Q: Which surface of the target does this binder cover? The target is a HicA family toxin, the toxin half of a type II toxin-antitoxin system, from an Acidimicrobiaceae bacterium. The binder is a nanobody, and both chains are numbered sequentially from their first residue.
Target sequence: MVRPVSEFPALKANKVLRMLHRIGYRSVRQSGSHVRLEAEGRKPIVFSTHAGQEVPPRHLRDMLVEKAGLSDQEIDALL
Starting nanobody sequence: DVQLVESGGGLVQPGGSLRLSCAASGDISKFDGLGWYRQAPGKQRELVATIFSKNDPFYADSVKGRFTISRDNAKNTVYLQMNSLRPEDTAVYYCNAVKEISILSPEPYWGQGTLVTVSS

Backbone model:
């Protein structure tokens, strides 16, 4: 069963970036405030780096589920 | 400029154990992300486990509870203890090292791989 948006927190952009690095993403290109992240075997993510900005729950779910392809158990290990 | 050399691979029966080692030519305490990936024939390379500078491991779901990643900074070595091995664990295992990101990440350092075959 796909984990619903309501089970995801809003998190600071810096925290999300560190989570993505832990699962293999690297910052490979930057254009203004946006950074492209790539990981072996996962879909790329374009990410906003505005300081102090939060990543909304819907965007966090998209990154972890749709782009990174994590299972619910793997997501629990990160959150 | 770090070189990574994996060892410890081999042929093992299902249910058996192996310990992989990844020896680094340089100081691994300077690397924030260390990890193990694997690639089975005809498949994409996939993440197995990572360990970050604060001893914070992450495991792929397929290996959690069976594999343990660890680091010994004094020996410049990363380990992967693999228990309860299954035929689907058969793959070439690669060690990987990534420096902490301050602006843009450099390319990861990769080892040459060590083959693990799980077969009766």
């Amino acid at each position: 069963m796909v984990r619903p948006v309501s089970e995801f927190p809003a998190l600071k952009a810096n925290k999300v970036l560190r989570m993505l690095h832990r699962i293999g993403y690297r910052s490979v290109r930057q254009s203004g405030s946006h950074v492209r992240l790539e990981a072996e075997g996962r879909k790329p993510i374009v990410f906003s780096t505005h300081a102090g900005q939060e990543v909304p729950p819907r965007h966090l779910r998209d990154m972890l589920v749709e782009k990174a392809g994590l299972s619910d158990q793997e997501i629990d290990a990160l959150l | 400029d770090v070189q990574l050399v994996e060892s410890g691979g081999g042929l093992v029966q299902p249910g058996g154990s192996l310990r992989l080692s990844c020896a680094a030519s340089g100081d691994i305490s300077k690397f924030d992300g260390l990890g193990w990936y694997r690639q089975a024939p005809g498949k994409q390379r996939e993440l197995v486990a990572t360990i970050f500078s604060k001893n914070d491991p992450f495991y792929a779901d397929s290996v959690k509870g069976r594999f343990t990643i660890s680091r010994d900074n004094a020996k410049n070595t990363v380990y992967l203890q693999m228990n309860s091995l299954r035929p689907e664990d058969t793959a070439v295992y690669y060690c990987n090292a990534v420096k902490e990101i301050s602006i843009l990440s450099p390319e990861p350092y990769w080892g040459q791989g060590t083959l693990v075959t799980v077969s009766s």

A: The nanobody covers a patch built from two helices, a strand and nearby loops. One helix offers N14, L17, R18, H21, R22 and I23, the other Q73, E74, A77 and L78. The strand adds R26, S27 and Q30, and E40 and T49 lie in loops. So the target shows greasy spots around L17, I23 and L78, positive charge at R18, R22 and R26, and negative charge at E40 and E74. In the starting design, CDR2 lies over R22, I23 and the second helix, while CDR3 runs along H21 and the strand. Everything here, poses and outcomes alike, is a structure model's computed view of the interface, not a laboratory measurement.

Q: The first step is T50M/L104F. The binder's T50, in CDR2, hydrogen-bonds through its side chain to the backbone of target R22, and L104, in CDR3, packs against R29. What do a longer greasy chain and an aromatic ring do there?

A: The pair is predicted to bind much more weakly, so the starting design remains the working design. The model finds no reliable placement for either new side chain, so there are no new contacts to compare. Methionine lacks threonine's hydroxyl, so losing the bond to R22 may contribute, but the two mutations are not separated.

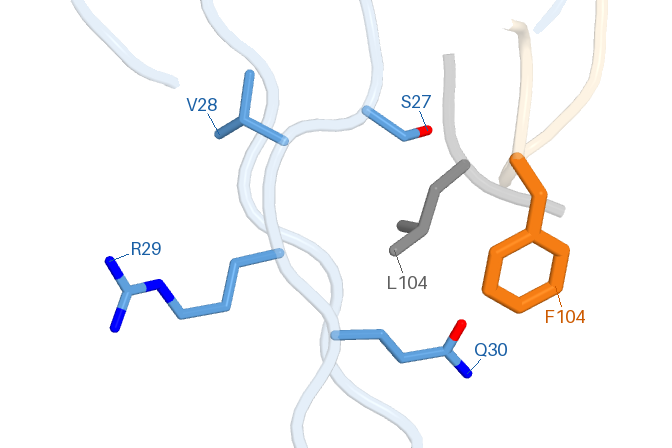
Binder mutation L104F near target residues S27, V28, R29 and Q30, with the old side chain gray, the new one orange and the target's residues blue. In every panel, a dashed line is a polar contact in that particular model; the text follows the consensus of the predictions, so the two can differ.

Q: Next comes G33V/V98L. G33 is in CDR1 and V98 in CDR3, and neither has a steady contact with the target. Does extra greasy bulk help?

A: Yes, this step brings a plain predicted gain, and both mutations are carried forward. L98 now packs against target R26, while V33 only grazes H21. Elsewhere, the binder's F52 reaches R18, D61 hydrogen-bonds to S71 and S105 to H21. The longer leucine probably helps by reaching a surface that valine did not, though the share due to each mutation is unknown.

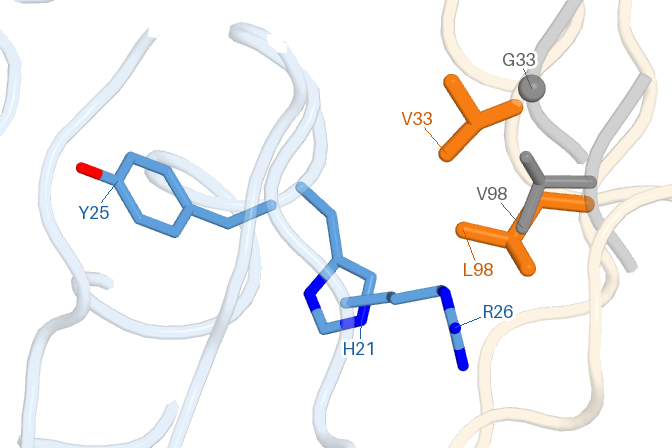
Binder mutations V98L and G33V near target residues H21, Y25 and R26.

Q: What about L98D/E100L? It puts an acid at 98, beside the positive R26, and replaces the acid at 100, which has no steady contact, with a greasy residue.

A: The step is predicted to diminish binding greatly, and the working design keeps L98 and E100. Neither new side chain settles into a dependable position. An acid near R26 sounds attractive, but it costs the packing of L98, and the prediction shows no salt bridge in return. Which mutation does the harm stays open.

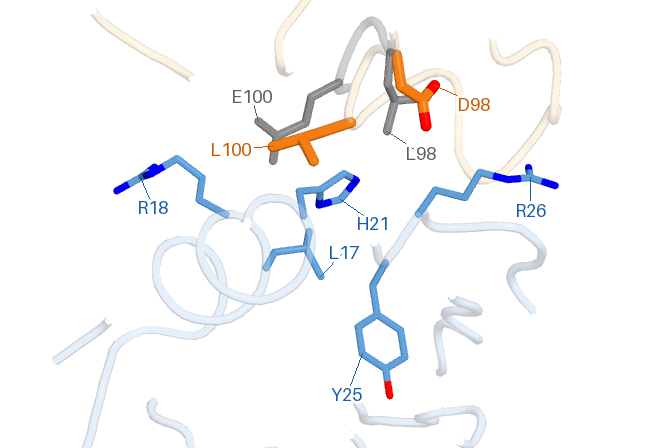
Binder mutations E100L and L98D, laid onto the earlier design's pose, near target residues L17, R18, H21, Y25 and R26.

Q: Then a single mutation, D56K. This CDR2 position lies at the edge of target R22, touching it only lightly. What happens when its negative charge becomes positive?

A: K56 is predicted to bind more tightly, a plain gain, and joins the working design. The contacts don't explain why: lysine touches R22 as lightly as aspartate did, and two positive charges would not be expected to attract. The one listed gain is away from the mutation, where the backbone of the binder's S105 hydrogen-bonds to R26.

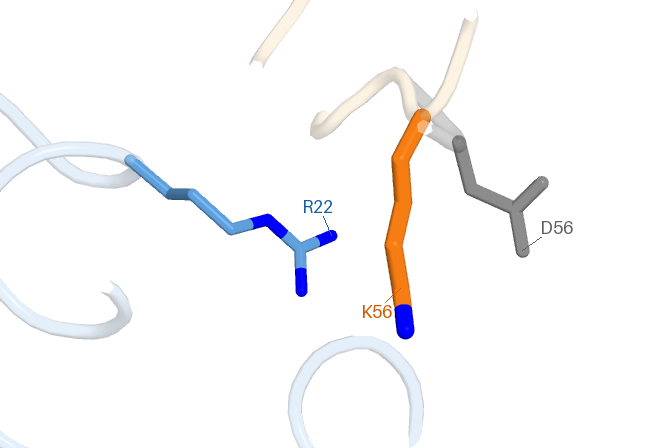
Binder mutation D56K near target residue R22.

Q: S102T/I103N turns to the middle of CDR3. The backbone of S102 hydrogen-bonds to target S27, and I103 packs against Q30 and V35. Can a polar side chain stand in for the isoleucine?

A: Predicted binding is essentially unchanged, so the working design stays as it was. T102 loses the bond to S27, N103 merely brushes S27, and S105 gives up its bond to H21. In exchange, the binder's D61 packs against Q73 and W110 against E40. Those gains may offset the losses.

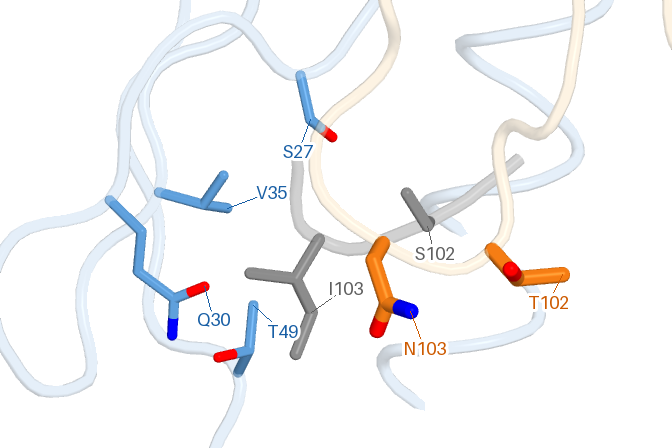
Binder mutations I103N and S102T near target residues S27, Q30, V35 and T49.

Q: The next step is a triple, T50E/Y59S/I101E. T50 holds the backbone of R22, Y59 in CDR2 touches E74 lightly, and I101 in CDR3 packs against L17, R18 and H21. How do two acids and a small serine fare?

A: Badly: the prediction is a large loss, and none of the three is kept. With no trustworthy pose for the new side chains, the loss can't be traced to one position. A likely contributor is I101E, which puts a charge where isoleucine had greasy contact with L17, even though R18 is close by.

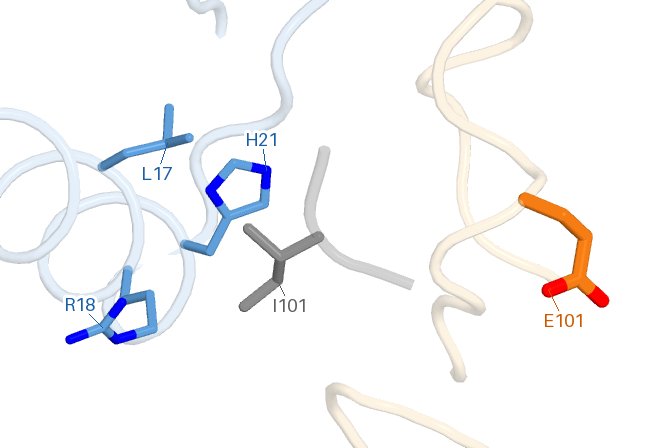
Binder mutation I101E, laid onto the earlier design's pose, near target residues L17, R18 and H21.

Q: T50V/I103V looks gentler. Valine has nearly the shape of threonine at 50, and it is just slightly smaller than isoleucine at 103, where the side chain packs against Q30 and V35. Is that close enough?

A: No, it is predicted to bind far more weakly, and the working design keeps T50 and I103. The variant's interface is not placed with any certainty. Valine fills the space of threonine but cannot make its hydrogen bond to R22, which may be the important difference. The shorter side chain at 103 could also matter.

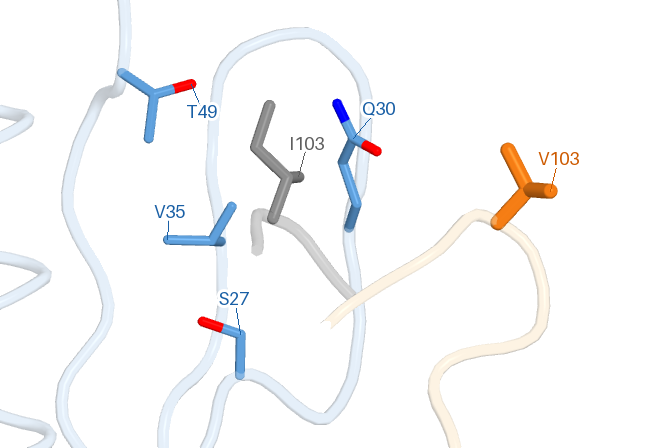
Binder mutation I103V, laid onto the earlier design's pose, near target residues S27, Q30, V35 and T49.

Q: F52W/P108D works at both ends of the interface. F52, in CDR2, packs against R18 and R22, and P108, late in CDR3, packs against R26. What do a larger aromatic and an acid do?

A: Together they are predicted to boost binding by a large margin, and both enter the working design. D108 still packs against R26 and adds a salt bridge to it, a natural match of opposite charges that probably contributes. W52 keeps R22 but leaves R18. The binder's N96 now hydrogen-bonds to R26 and E100 to H21, while Y37 loses E40, I101 loses H21 and S102 loses its backbone bond to S27. The two mutations are not tested apart.

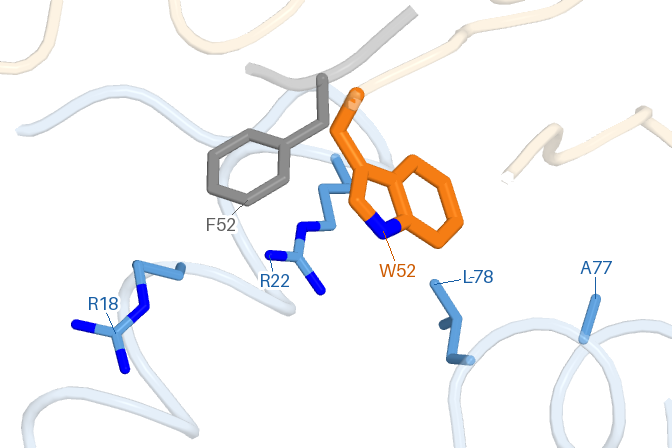
Binder mutation F52W near target residues R18, R22, A77 and L78.

Q: I103L returns to CDR3 with one greasy residue for another. I103 now packs against L17, V35 and T49, and its backbone bonds to S27. Does the branching matter?

A: Not measurably in the prediction, which calls the two about equal, so I103 stays in the working design. The contacts do move: L103 packs against N14 and R18, its backbone bonds to H21 instead, and the binder's L104 loses its packing on Q30. The two side chains are alike in size and greasiness, which fits an even result.

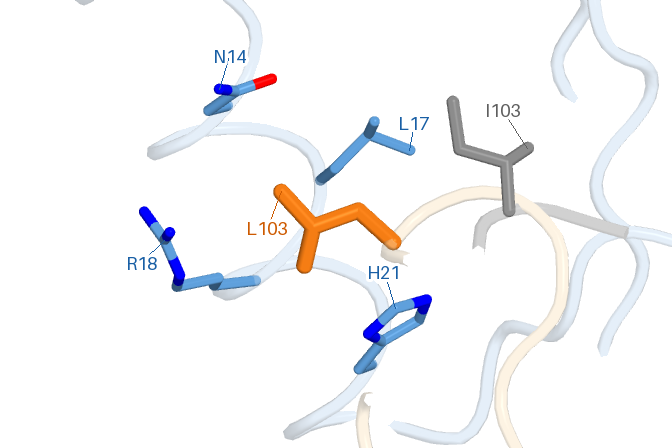
Binder mutation I103L, with the old binder laid onto the new pose, near target residues N14, L17, R18 and H21.

Q: F58R/E100K brings in two positive charges. F58, in CDR2, packs against I23, E74 and L78, and E100, in CDR3, packs against H21 and hydrogen-bonds to it. Could arginine pair with E74?

A: No such pairing appears; the step is a large predicted loss, and the working design is unchanged. Neither new side chain has a position worth reading. Arginine at 58 would bring charge to the greasy surface of I23 and L78, a plausible cost, but E100K may be just as much to blame.

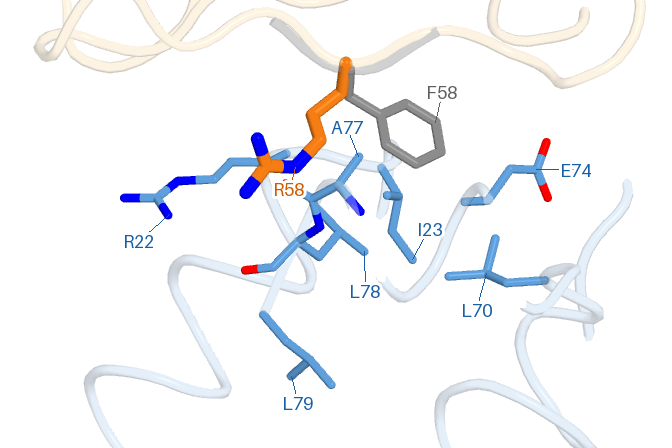
Binder mutation F58R, laid onto the earlier design's pose, near target residues R22, I23, L70, E74, A77, L78 and L79.

Q: K56R/F58L/P106V comes next. K56 has no steady contact at this stage, F58 sits on I23, E74 and L78, and P106, in CDR3, touches nothing steadily. What do these three do together?

A: They are predicted to bind more tightly, a plain gain, and all three are carried forward. R56 uses its side chain to hydrogen-bond to the backbone of A77. L58 keeps I23 and L78 and exchanges E74 for A77, so it stays on greasy surface. The binder's W52 also gains A77 and L78, D61 bonds to Q73, and V106 just grazes H21. The new bond from R56 is a likely contributor, but the credit can't be divided.

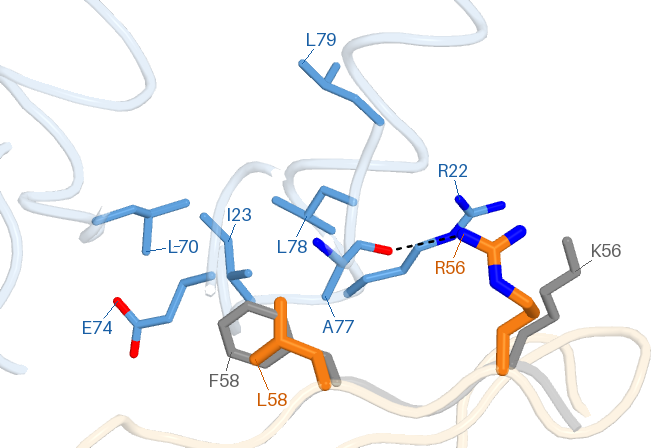
Binder mutations F58L and K56R near target residues R22, I23, L70, E74, A77, L78 and L79.

Q: L104I/D108N makes two small changes in CDR3. L104 packs against Q30 and bonds to it through its backbone, and D108 has its salt bridge with R26. Does asparagine do the same job?

A: Only in part, and the step is predicted to diminish binding greatly, so neither mutation is kept. N108 still packs against R26 and hydrogen-bonds to it, but without a charge it can't form the salt bridge, which probably hurts. I104 packs against Q30 and V35, and its backbone bond moves to S27. Farther off, W52 loses A77, and D61 loses its bonds to Q73 and E74.

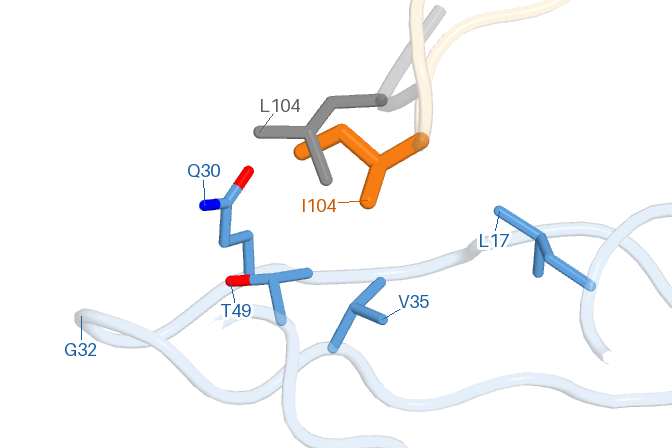
Binder mutation L104I near target residues L17, Q30, G32, V35 and T49.

Q: T50E/D108V changes the residue that holds R22's backbone and the one paired with R26. What does the prediction make of an acid at 50 and a greasy valine at 108?

A: It gives a large predicted loss, leaving the working design alone. The variant has no well-defined interface to inspect. Valine has no charge to offer R26, so the salt bridge must go, a reasonable partial explanation. Glutamate at 50 is bulkier than threonine and charged, and its share is unknown.

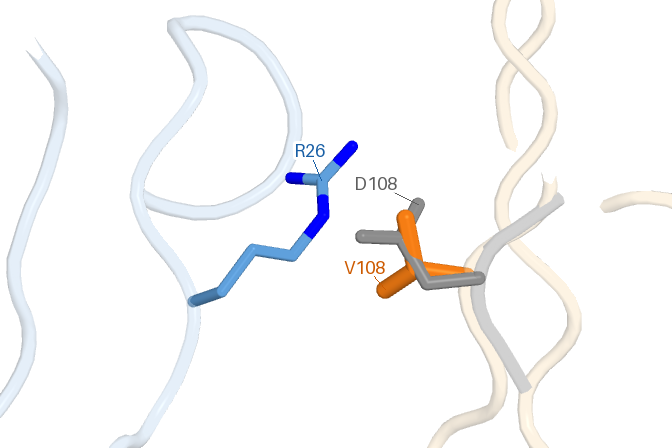
Binder mutation D108V, laid onto the earlier design's pose, near target residue R26.

Q: And R56H/L58R? R56 bonds to the backbone of A77, and L58 packs against I23, A77 and L78. The positive charge in effect moves two positions along CDR2.

A: That is predicted to bind much more weakly, and R56 and L58 stay. Again the new side chains can't be placed with assurance. Charge at 58 in place of a greasy side chain is a likely problem, while histidine is shorter than arginine and may not reach A77. The step doesn't tell the two apart.

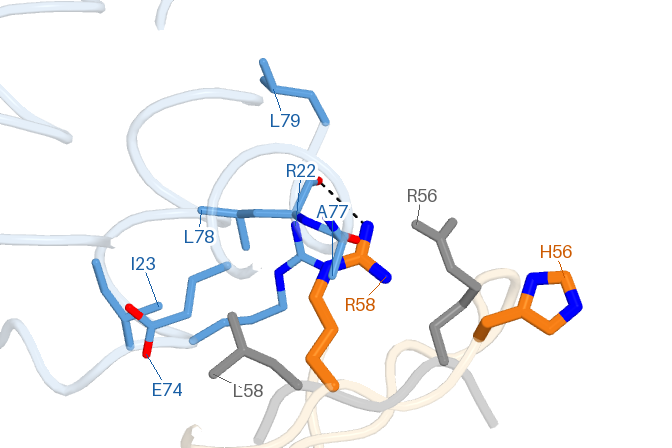
Binder mutations L58R and R56H near target residues R22, I23, E74, A77, L78 and L79.

Q: Y59W/N96S pairs a bigger aromatic in CDR2, where Y59 just touches E74, with a smaller polar residue in CDR3, where N96 hydrogen-bonds to R26. Which way does it go?

A: Toward a large predicted loss, so the working design stands. W59 gains a backbone hydrogen bond to Q73, but S96 has no steady contact, and I103 no longer packs against T49. Serine is shorter than asparagine, so the lost bond to R26 may matter, though W59 could also be at fault.

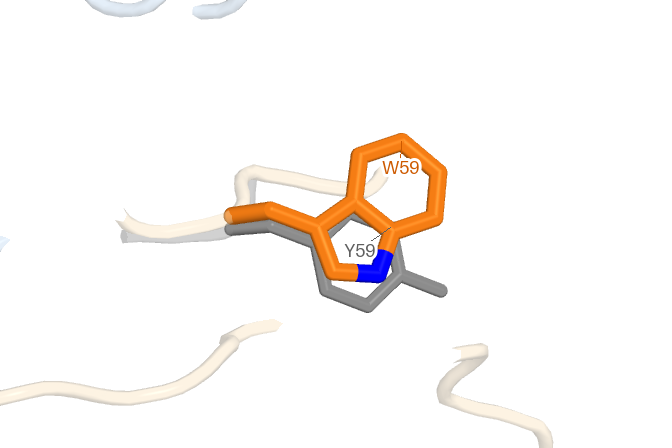
Binder mutation Y59W, with no target residue close enough to be drawn.

Q: R56F/N96E/D108Q rearranges the charges. It removes the arginine that bonds to A77, puts an acid at 96 near R26, and takes the acid away from 108. Can position 96 take over the salt bridge?

A: E96 does form one with R26, yet the whole step is a large predicted loss, and the working design is kept. Q108 still packs against R26 but has no charge to pair with it. F56 has no steady contact and cannot replace arginine's hydrogen bond, a probable part of the cost. L104 gains T49, while Y37 loses G24, W52 loses A77 and D61 loses its bond to Q73.

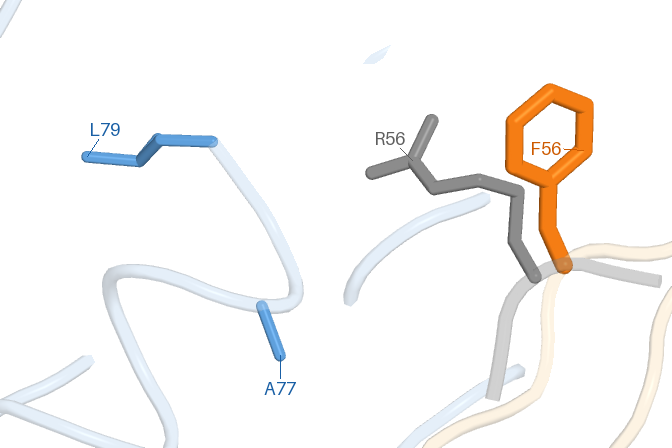
Binder mutation R56F near target residues A77 and L79.

Q: Which design is the overall best, then?

A: It is the working design set by K56R/F58L/P106V, with a large predicted gain over the start. It carries G33V, F52W, D56R, F58L, V98L, P106V and P108D.
Final nanobody sequence: DVQLVESGGGLVQPGGSLRLSCAASGDISKFDVLGWYRQAPGKQRELVATIWSKNRPLYADSVKGRFTISRDNAKNTVYLQMNSLRPEDTAVYYCNALKEISILSVEDYWGQGTLVTVSS

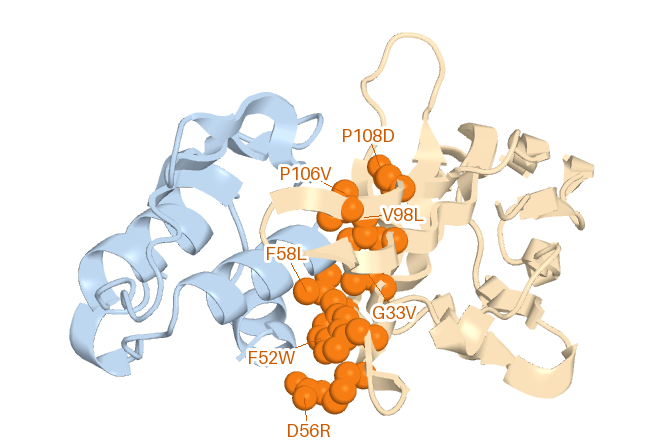
The whole final complex, with the target pale blue, the binder pale orange and the side chains that differ from the start shown as orange spheres.

Q: What does this target want from a binder?

A: The predictions favor a greasy, well-anchored CDR2. Position 58 should be greasy to sit on I23 and L78: phenylalanine and leucine both serve, while arginine appears in two large losses. Tryptophan at 52 covers R22, A77 and L78, and arginine at 56 reaches the backbone of A77. Threonine at 50 is best left alone, since methionine, valine and glutamate all appear in large losses, though always with other mutations.

In CDR3, R26 is the main polar anchor. The predictions favor aspartate at 108 for its charge, supported by asparagine at 96; asparagine, valine and glutamine at 108 all come with large losses, again never alone. Leucine at 98 adds packing on R26 and H21. Leucine at 104 and glutamate at 100 are the safer choices, because every replacement tried belongs to a losing step. Position 103 is more forgiving: leucine alone changes nothing, and asparagine is neutral alongside S102T.

What to avoid, then, is charge on the greasy surface near I23 and L78, and the loss of the acid facing R26. A new salt bridge is no guarantee either, as E96 shows when other contacts disappear with it.